Student: A proline cradled by two antibody tyrosines marks this site on a Fis family transcriptional regulator from Alteromonadales.

The target sequence is: MTKTQKQRDKQIRAALTKACESIKDSVAGFSYLTHTVDLNNEANTLKVNCYFEDTIVLNNADSEIEHLKSIILSQLASIKLPIKPSHIVFFAN

The starting antibody Fv is: VH: QVQLQESGPGLVKPSETLSLTCTVSGFTTGYLVDHWVRQAPGKGLEWLGVIYGTTVAVYNTPFTSRLTISVDTSKNQFSLKLSSVTAADTAVYYCAREVDDALLHWGQGTLVTVSS VL: EIVLTQSPDFQSVTPKEKVTITCRASQSVITSLHWYQQKPDQSPKLLIKHASTLESGIPSRFSGSGSGTDFTLTINSLEAEDAATYYCQQFYAVLLTFGQGTKLEIK

In silico complex, binder last:
């Protein structure tokens, strides 16, 4: 990674960490998130994988999912990285 | 069954601001993703921009300095403002709602003419 | 910016014939490509999503194929009502783009 890529990687991680902390405070049954990205094509390749505690929690989480997406998208926008909402994907552990 | 309807003035003077509103009716759920697309007479479709939810807007590169997309959730509306218009901005303007990454629901379109 | 180039720009066709329209992307969009139909004085209408998935209510004579950079829309037995302009549109990027359009007319 270049110096510029390393700095951008830190910005992405920091934004997603803030999002994760906010989600844990407001979304019941949320466990953690992970991400993948190609730093040469950030906006088109960043994917955020969000994990709920179990399938039952996930199946009942429709309104929580919309709130969760809003938190993540807002944090990424704050670092000038708007992504498609469909790049935020949900799983159960 | 989601329905979209564009509204606004059909005639705008050069250098002024083009302002349109899209009113959405019918049942809607989920995280809303709404777009503006235009089509100059006899030409192809040109994507203008998108708003994700209420706060995150992305604009096509030629329009980043002139275009604003905003949402009024209390009225189920989203709006387009295009400043400093010229005759090149004469077009049919469409609003559209995204479903499954595709522009599934379109308004009927409204012609805006930029003329003295 | 991802540029989509359609071919042909215009085609005059006979009913019942098979029609093929191509869309070439300037970089890979994987399968993130849609096809729209626009009849005169009407709004665009979604036909095919995700390269090959037929939208509900669209006649089965329409099909789509391809991945990466090369995509095809096929009308397997043209009907008179299929006279329209057809657009491909990529949704891989946040900045969406349309192809320039392909106009089909009936001979």
């Amino acid at each position: 990674m270049t110096k510029t890529q390393k700095q951008r990687d830190k910005q992405i991680r920091a934004a997603l960490t803030k999002a994760c902390e906010s989600i844990k405070d407001s979304v019941a049954g949320f466990s953690y998130l992970t991400h993948t990205v190609d730093l040469n094509n950030e906006a088109n390749t960043l994917k955020v994988n969000c994990y709920f505690e179990d399938t039952i929690v996930l199946n009942n989480a429709d309104s929580e999912i919309e709130h969760l997406k809003s938190i993540i998208l807002s944090q990424l926008a704050s670092i000038k990285l708007p992504i498609k909402p469909s790049h935020i994907v949900f799983f159960a552990n | 069954q989601v329905q979209l309807q564009e509204s606004g003035p059909g005639l705008v003077k050069p250098s002024e601001t083009l302002s349109l509103t899209c009113t959405v009716s019918g049942f809607t759920t989920g995280y809303l993703v709404d777009h503006w697309v235009r089509q100059a007479p006899g030409k192809g479709l040109e994507w203008l921009g998108v708003i994700y939810g209420t706060t995150v807007a992305v604009y096509n590169t030629p329009f980043t300095s002139r275009l604003t997309i905003s949402v009024d959730t209390s009225k189920n509306q989203f709006s387009l403002k295009l400043s400093s218009v010229t005759a090149a901005d004469t077009a049919v303007y469409y609003c559209a709602r995204e479903v499954d990454d595709a522009l599934l629901h379109w308004g009927q379109g409204t012609l805006v003419t930029v003329s003295s | 910016e991802i540029v989509l180039t359609q071919s042909p720009d215009f085609q005059s066709v006979t009913p019942k014939e098979k029609v093929t329209i191509t869309c070439r992307a300037s970089q890979s969009v994987i399968t993130s490509l849609h096809w729209y139909q626009q009849k005169p004085d009407q709004s665009p209408k979604l036909l095919i999503k995700h390269a090959s998935t037929l939208e509900s209510g669209i006649p089965s004579r329409f099909s789509g194929s391809g991945s990466g950079t090369d995509f095809t829309l096929t009308i397997n037995s043209l009907e008179a009502e299929d006279a329209a302009t057809y657009y491909c549109q990529q949704f891989y990027a946040v900045l969406l783009t349309f192809g320039q359009g392909t106009k089909l007319e009936i001979k």

How do they meet?

Tutor: All structures and outcomes here are computed predictions, and real binding may differ. HC and LC mark the binder's heavy and light chains, each numbered sequentially. HC Tyr31 and Tyr52 lie against that proline, target Pro85, while the third LC binding loop reaches target Asn44 and Lys84. Each trial is compared with the parent sequence, the best design so far.

Student: HC Val33 grazes target Pro85. With Val33Phe, does the binder become less sticky?

Tutor: Yes, it is predicted to be less sticky. No reliable bound arrangement emerges, so crowding by the larger ring is only a guess.

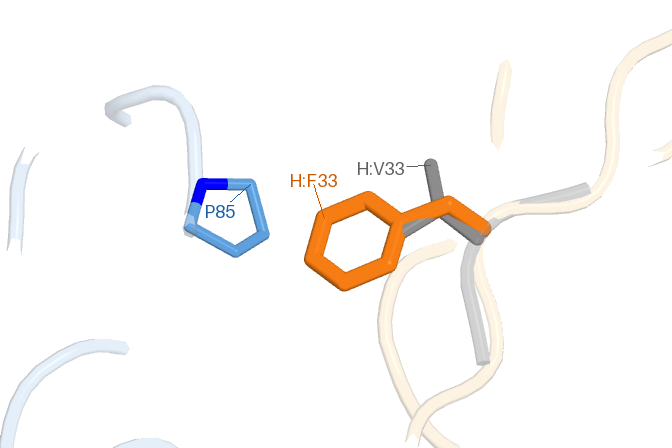
HC Val33Phe is overlaid on the parent pose near target Pro85, with the old side chain gray, the new one orange and target residues blue. In every panel, a dashed line is a polar contact in that particular model; the text counts only contacts that most of the models share.

Student: HC Asp101 hydrogen-bonds to target Ser86. After Asp101Ser, how well does the antibody bind?

Tutor: Probably less well, by the prediction. Its placement becomes uncertain; serine may be too short to keep that bond.

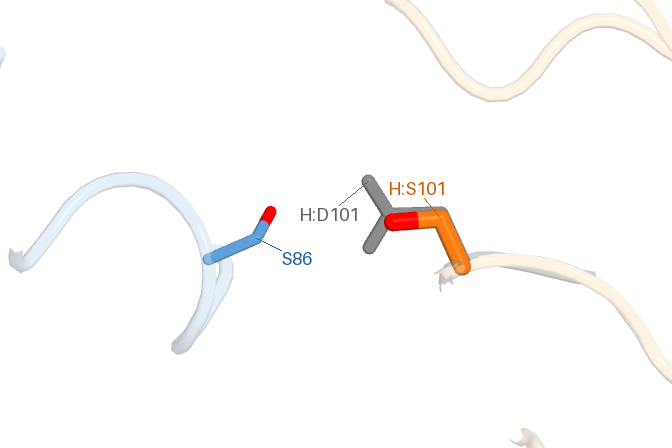
HC Asp101Ser is overlaid on the parent pose near target Ser86.

Student: HC Gly30 brushes target Glu66. How does Gly30Ser fare against the parent sequence?

Tutor: It fares worse in the modelling, with no dependable pose. Perhaps the loop needs glycine's small size or backbone freedom.

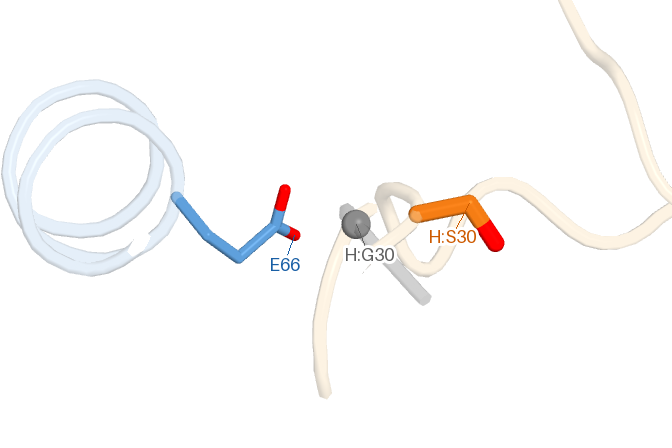
HC Gly30Ser is shown beside target Glu66.

Student: LC Ala93 makes a backbone hydrogen bond with target Lys84. Does Ala93Pro favour binding or disfavour it?

Tutor: It disfavours predicted binding. The complex is poorly defined, but proline restricts the backbone and lacks an amide hydrogen, which could distort this loop.

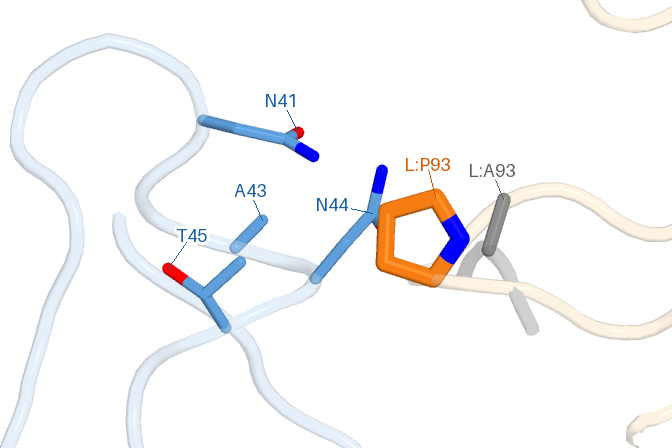
LC Ala93Pro is overlaid on the parent pose near target Asn41, Ala43, Asn44 and Thr45.

Student: HC Thr29, in the first binding loop, has no lasting target contact. Is Thr29Arg expected to enhance or reduce affinity?

Tutor: It is expected to enhance it, and joins the parent sequence. Arginine forms a salt bridge with Asp62 on a target helix. Its long, positive side chain apparently reaches a charge that threonine cannot.

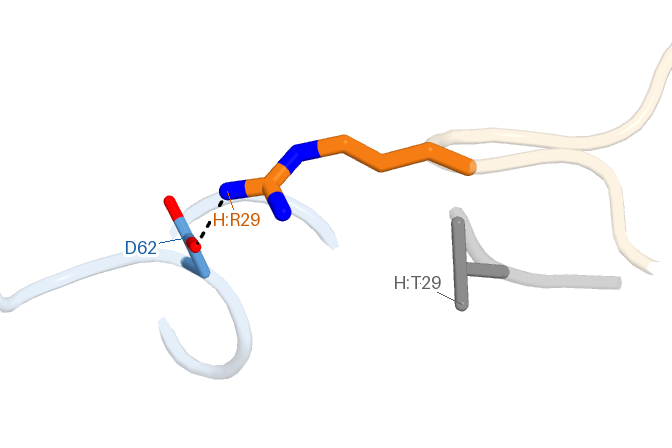
HC Thr29Arg is shown with target Asp62.

Student: Does HC Gly30His, replacing the glycine that skims target Glu66, tend to improve or spoil binding?

Tutor: It tends to spoil modelled binding badly. No trustworthy pose results; a ring may be too bulky for this stretch of loop.

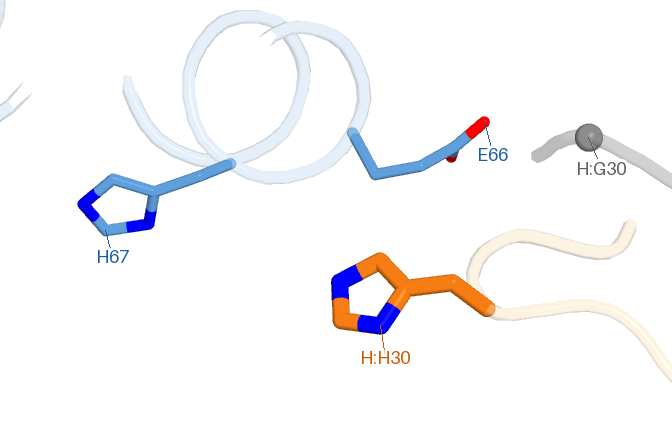
HC Gly30His is overlaid on the parent pose near target Glu66 and His67.

Student: LC Ala93Tyr replaces the alanine with the backbone bond to target Lys84. Does the binder become less sticky?

Tutor: Yes, far less sticky in the prediction. Without a settled pose, I can only suggest that a large, rigid ring fits poorly near target Asn44.

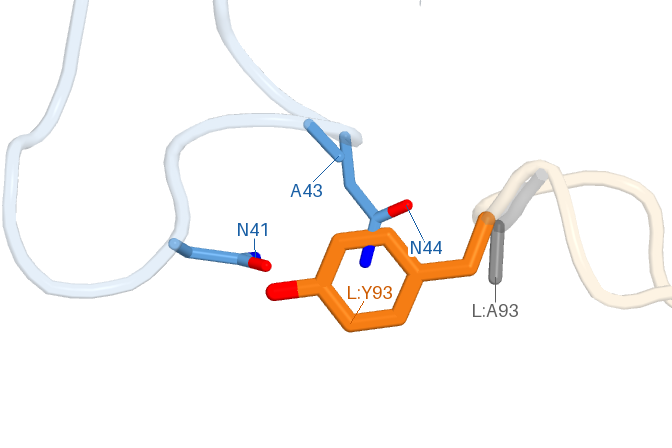
LC Ala93Tyr is overlaid on the parent pose near target Asn41, Ala43 and Asn44.

Student: After HC Gly30Asn, again at the light contact with target Glu66, how well does it bind?

Tutor: Much less well, the modelling suggests, and its position is unclear. Even asparagine, which tolerates some of glycine's backbone shapes, does poorly, so there may be no room for a side chain.

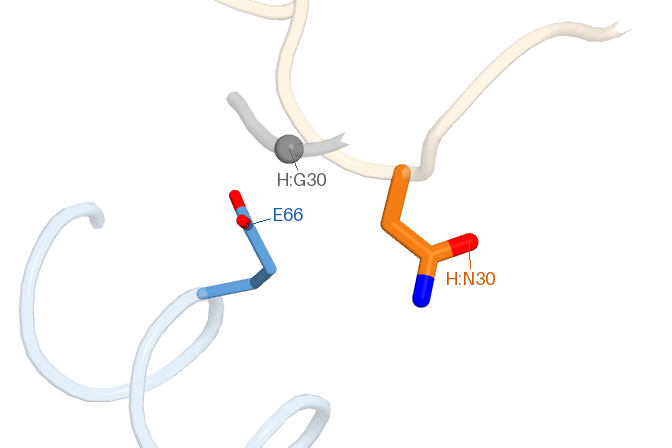
HC Gly30Asn is overlaid on the parent pose near target Glu66.

Student: HC Leu32 makes no consistent contact with the target. How does Leu32Lys fare?

Tutor: It is predicted to fare better and is carried forward. Lysine only grazes target Glu66, so direct contact explains little. Its positive charge may suit the acidic patch of target Asp62 and Glu66.

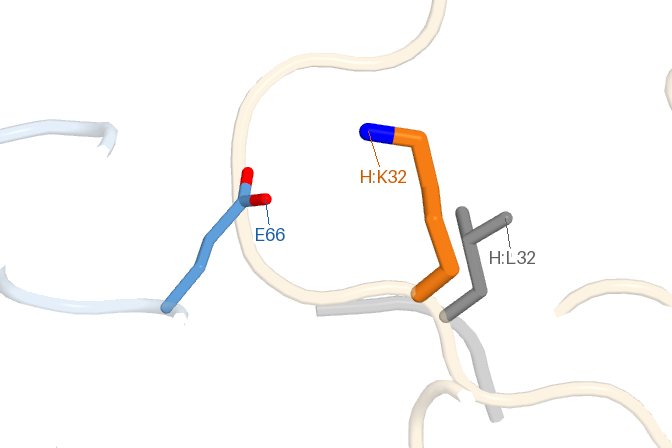
HC Leu32Lys is shown with target Glu66.

Student: HC Tyr31 now rests against target Glu66, Lys69, Leu73 and Pro85. Does Tyr31Phe favour binding or disfavour it?

Tutor: It favours computed binding and enters the parent sequence. Phenylalanine touches the same residues, so the contacts leave the gain unexplained. Possibly the ring does the useful packing, while tyrosine's hydroxyl is costly to take out of water.

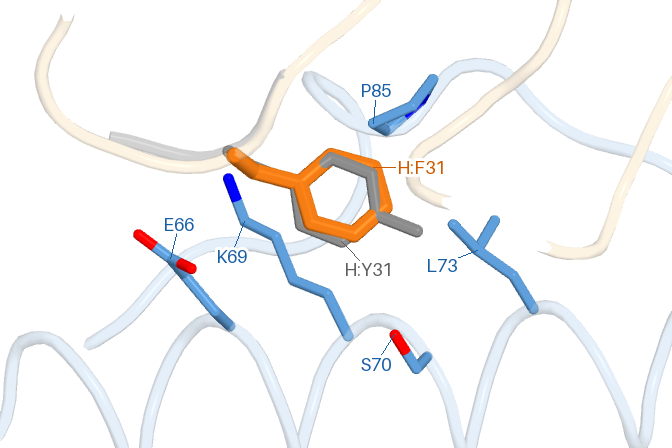
HC Tyr31Phe is shown among target Glu66, Lys69, Ser70, Leu73 and Pro85.

Student: HC Val56, in the second binding loop, sits against target Leu73 and Ala77. Is Val56Tyr expected to enhance or reduce affinity?

Tutor: It is expected to reduce it greatly. Tyrosine keeps target Ala77 but trades Leu73 for Pro82. HC Phe31 gains a backbone bond to target Glu66 and LC Val94 meets target Pro82, yet hydrogen bonds vanish between HC Asp101 and target Ser86, and between LC Tyr92 and target Asn41. The extra bulk seems to shift the whole interface.

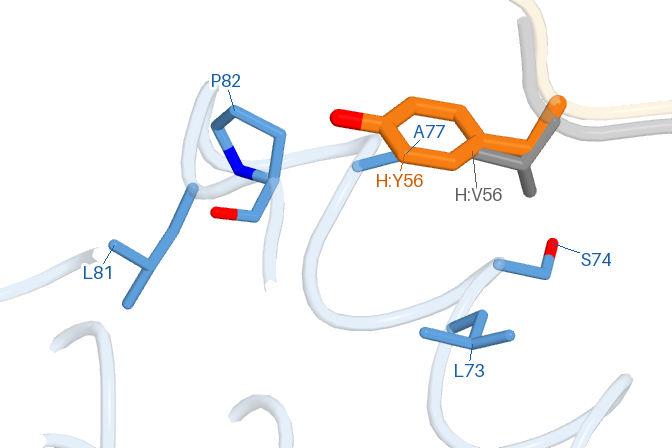
HC Val56Tyr is shown with target Leu73, Ala77 and Pro82.

Student: HC Phe31 lies against target Glu66, Lys69, Leu73 and Pro85. Does Phe31His tend to improve or spoil binding?

Tutor: It tends to spoil predicted binding severely. Yet histidine keeps those neighbours and adds hydrogen bonds to target Glu66, while LC Ala93 and Val94 gain backbone bonds to target Lys84 and Asn44, respectively. Since phenylalanine beats both tyrosine and histidine, a nonpolar ring probably matters more here than extra hydrogen bonds.

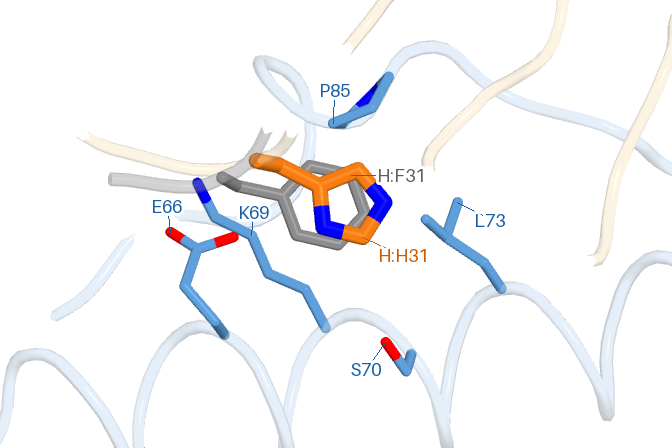
HC Phe31His is shown among target Glu66, Lys69, Leu73 and Pro85.

Student: In the current parent sequence, LC Ala93 only brushes target Asn44 and Lys84. With Ala93Gly, is the binder less sticky?

Tutor: Yes, less sticky as modelled. The same faint contacts remain and offer no explanation; glycine may leave the loop too flexible.

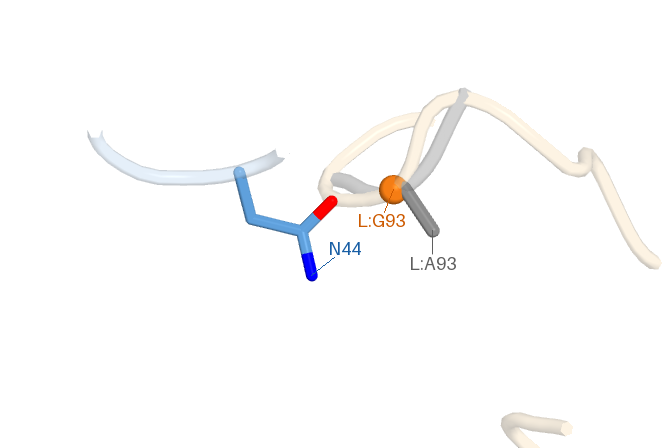
LC Ala93Gly is shown beside target Asn44.

Student: After LC Ala93Gln, at that same lightly touching position, how well does it bind?

Tutor: About as well as before, by the prediction, so alanine stays. Glutamine still skims target Asn44 and Lys84, and LC Val94 gains contact with that lysine. Unlike tyrosine, this flexible side chain may bend out of the way.

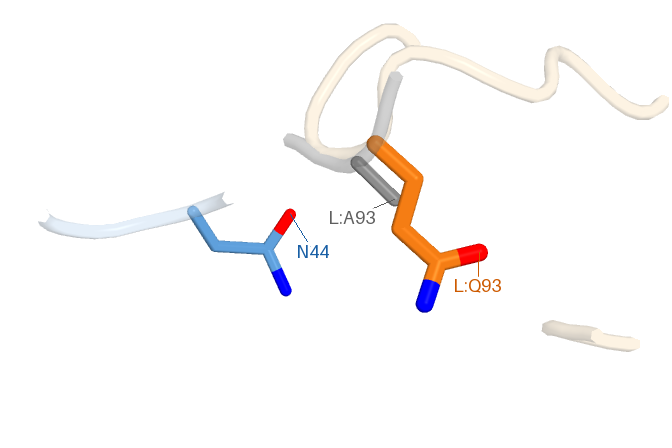
LC Ala93Gln is shown beside target Asn44.

Student: LC Tyr92 hydrogen-bonds to target Asn41 and leans on Asn44. How does Tyr92Leu fare?

Tutor: It fares worse in the prediction. Leucine loses the bond and merely grazes target Asn44 and Lys84. This polar patch probably suits tyrosine's broad ring and hydroxyl.

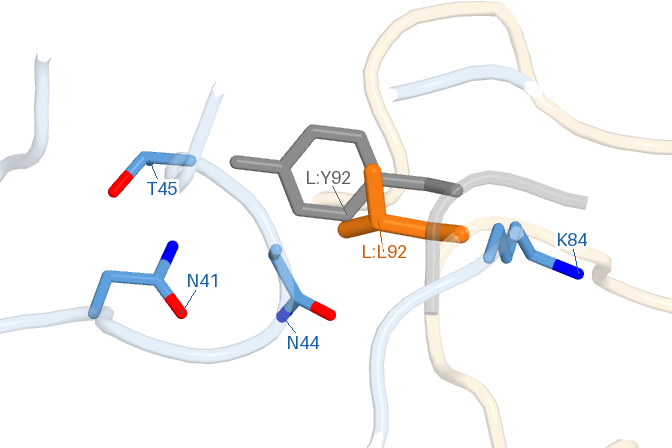
LC Tyr92Leu is shown with target Asn41, Asn44, Thr45 and Lys84.

Student: Does LC Ala93Ser, where alanine lightly meets target Asn44 and Lys84, favour binding or disfavour it?

Tutor: Neither, it seems from the modelling, and the parent sequence stands. Those slight contacts persist, and LC Val94 again picks up target Lys84. Serine is plausibly close enough to alanine to preserve the loop's shape.

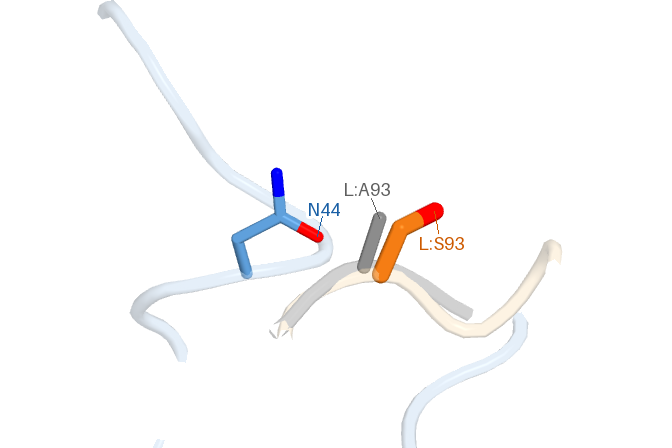
LC Ala93Ser is shown beside target Asn44.

Student: LC Phe91 presses against target Lys84 and shares a backbone hydrogen bond with it. Is Phe91Glu expected to enhance or reduce affinity?

Tutor: It is expected to reduce it. Glutamate keeps the backbone bond and swaps packing for a salt bridge. HC Tyr52 gains contact with target Lys84, and LC Val94 a backbone bond to target Asn44, but HC Asp101 loses its bond to target Ser86. The charge pair apparently cannot repay those losses.

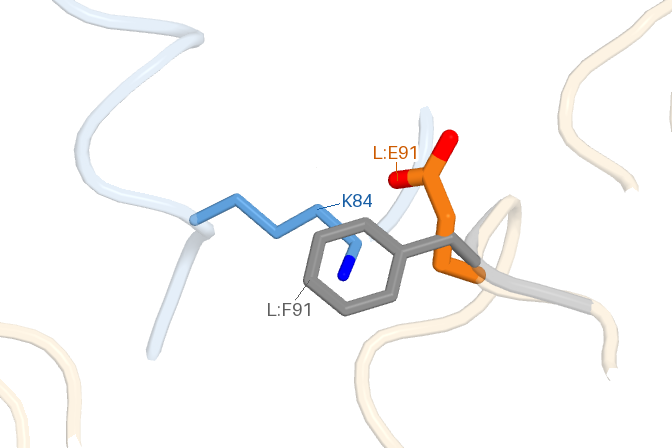
LC Phe91Glu is shown with target Lys84.

Student: Which design ranks highest overall?

Tutor: The one carrying HC Thr29Arg, Tyr31Phe and Leu32Lys. It is predicted to be far better than the start, with moderate confidence in its interface.

Its sequence is: VH: QVQLQESGPGLVKPSETLSLTCTVSGFTRGFKVDHWVRQAPGKGLEWLGVIYGTTVAVYNTPFTSRLTISVDTSKNQFSLKLSSVTAADTAVYYCAREVDDALLHWGQGTLVTVSS VL: EIVLTQSPDFQSVTPKEKVTITCRASQSVITSLHWYQQKPDQSPKLLIKHASTLESGIPSRFSGSGSGTDFTLTINSLEAEDAATYYCQQFYAVLLTFGQGTKLEIK

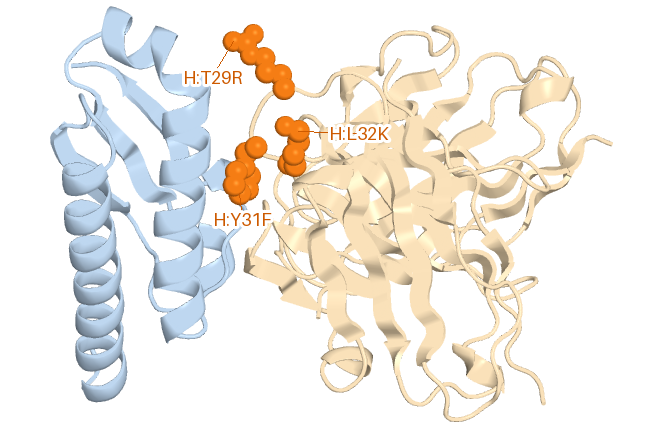
The whole final complex shows the target in pale blue, the binder in pale orange and side chains that differ from the start as orange spheres.

Student: What does this target want from a binder?

Tutor: The predictions favour arginine at HC 29 and lysine at HC 32, near target Asp62 and Glu66. They favour a nonpolar ring at HC 31 against target Leu73 and Pro85, and compact valine at HC 56 against target Leu73 and Ala77. They also support keeping HC Asp101 for target Ser86, LC Phe91 for target Lys84, and LC Tyr92 for target Asn41 and Asn44. HC Tyr52, HC Val58 and LC Val94 add packing, though no trial varies them.

The predictions argue against replacing HC Gly30, putting large rings at HC 33 or 56, or trading the aromatic packing at HC 31 and LC 91 for polar bonds. At LC 93, they accept alanine, serine or glutamine, and disfavour glycine, proline and tyrosine.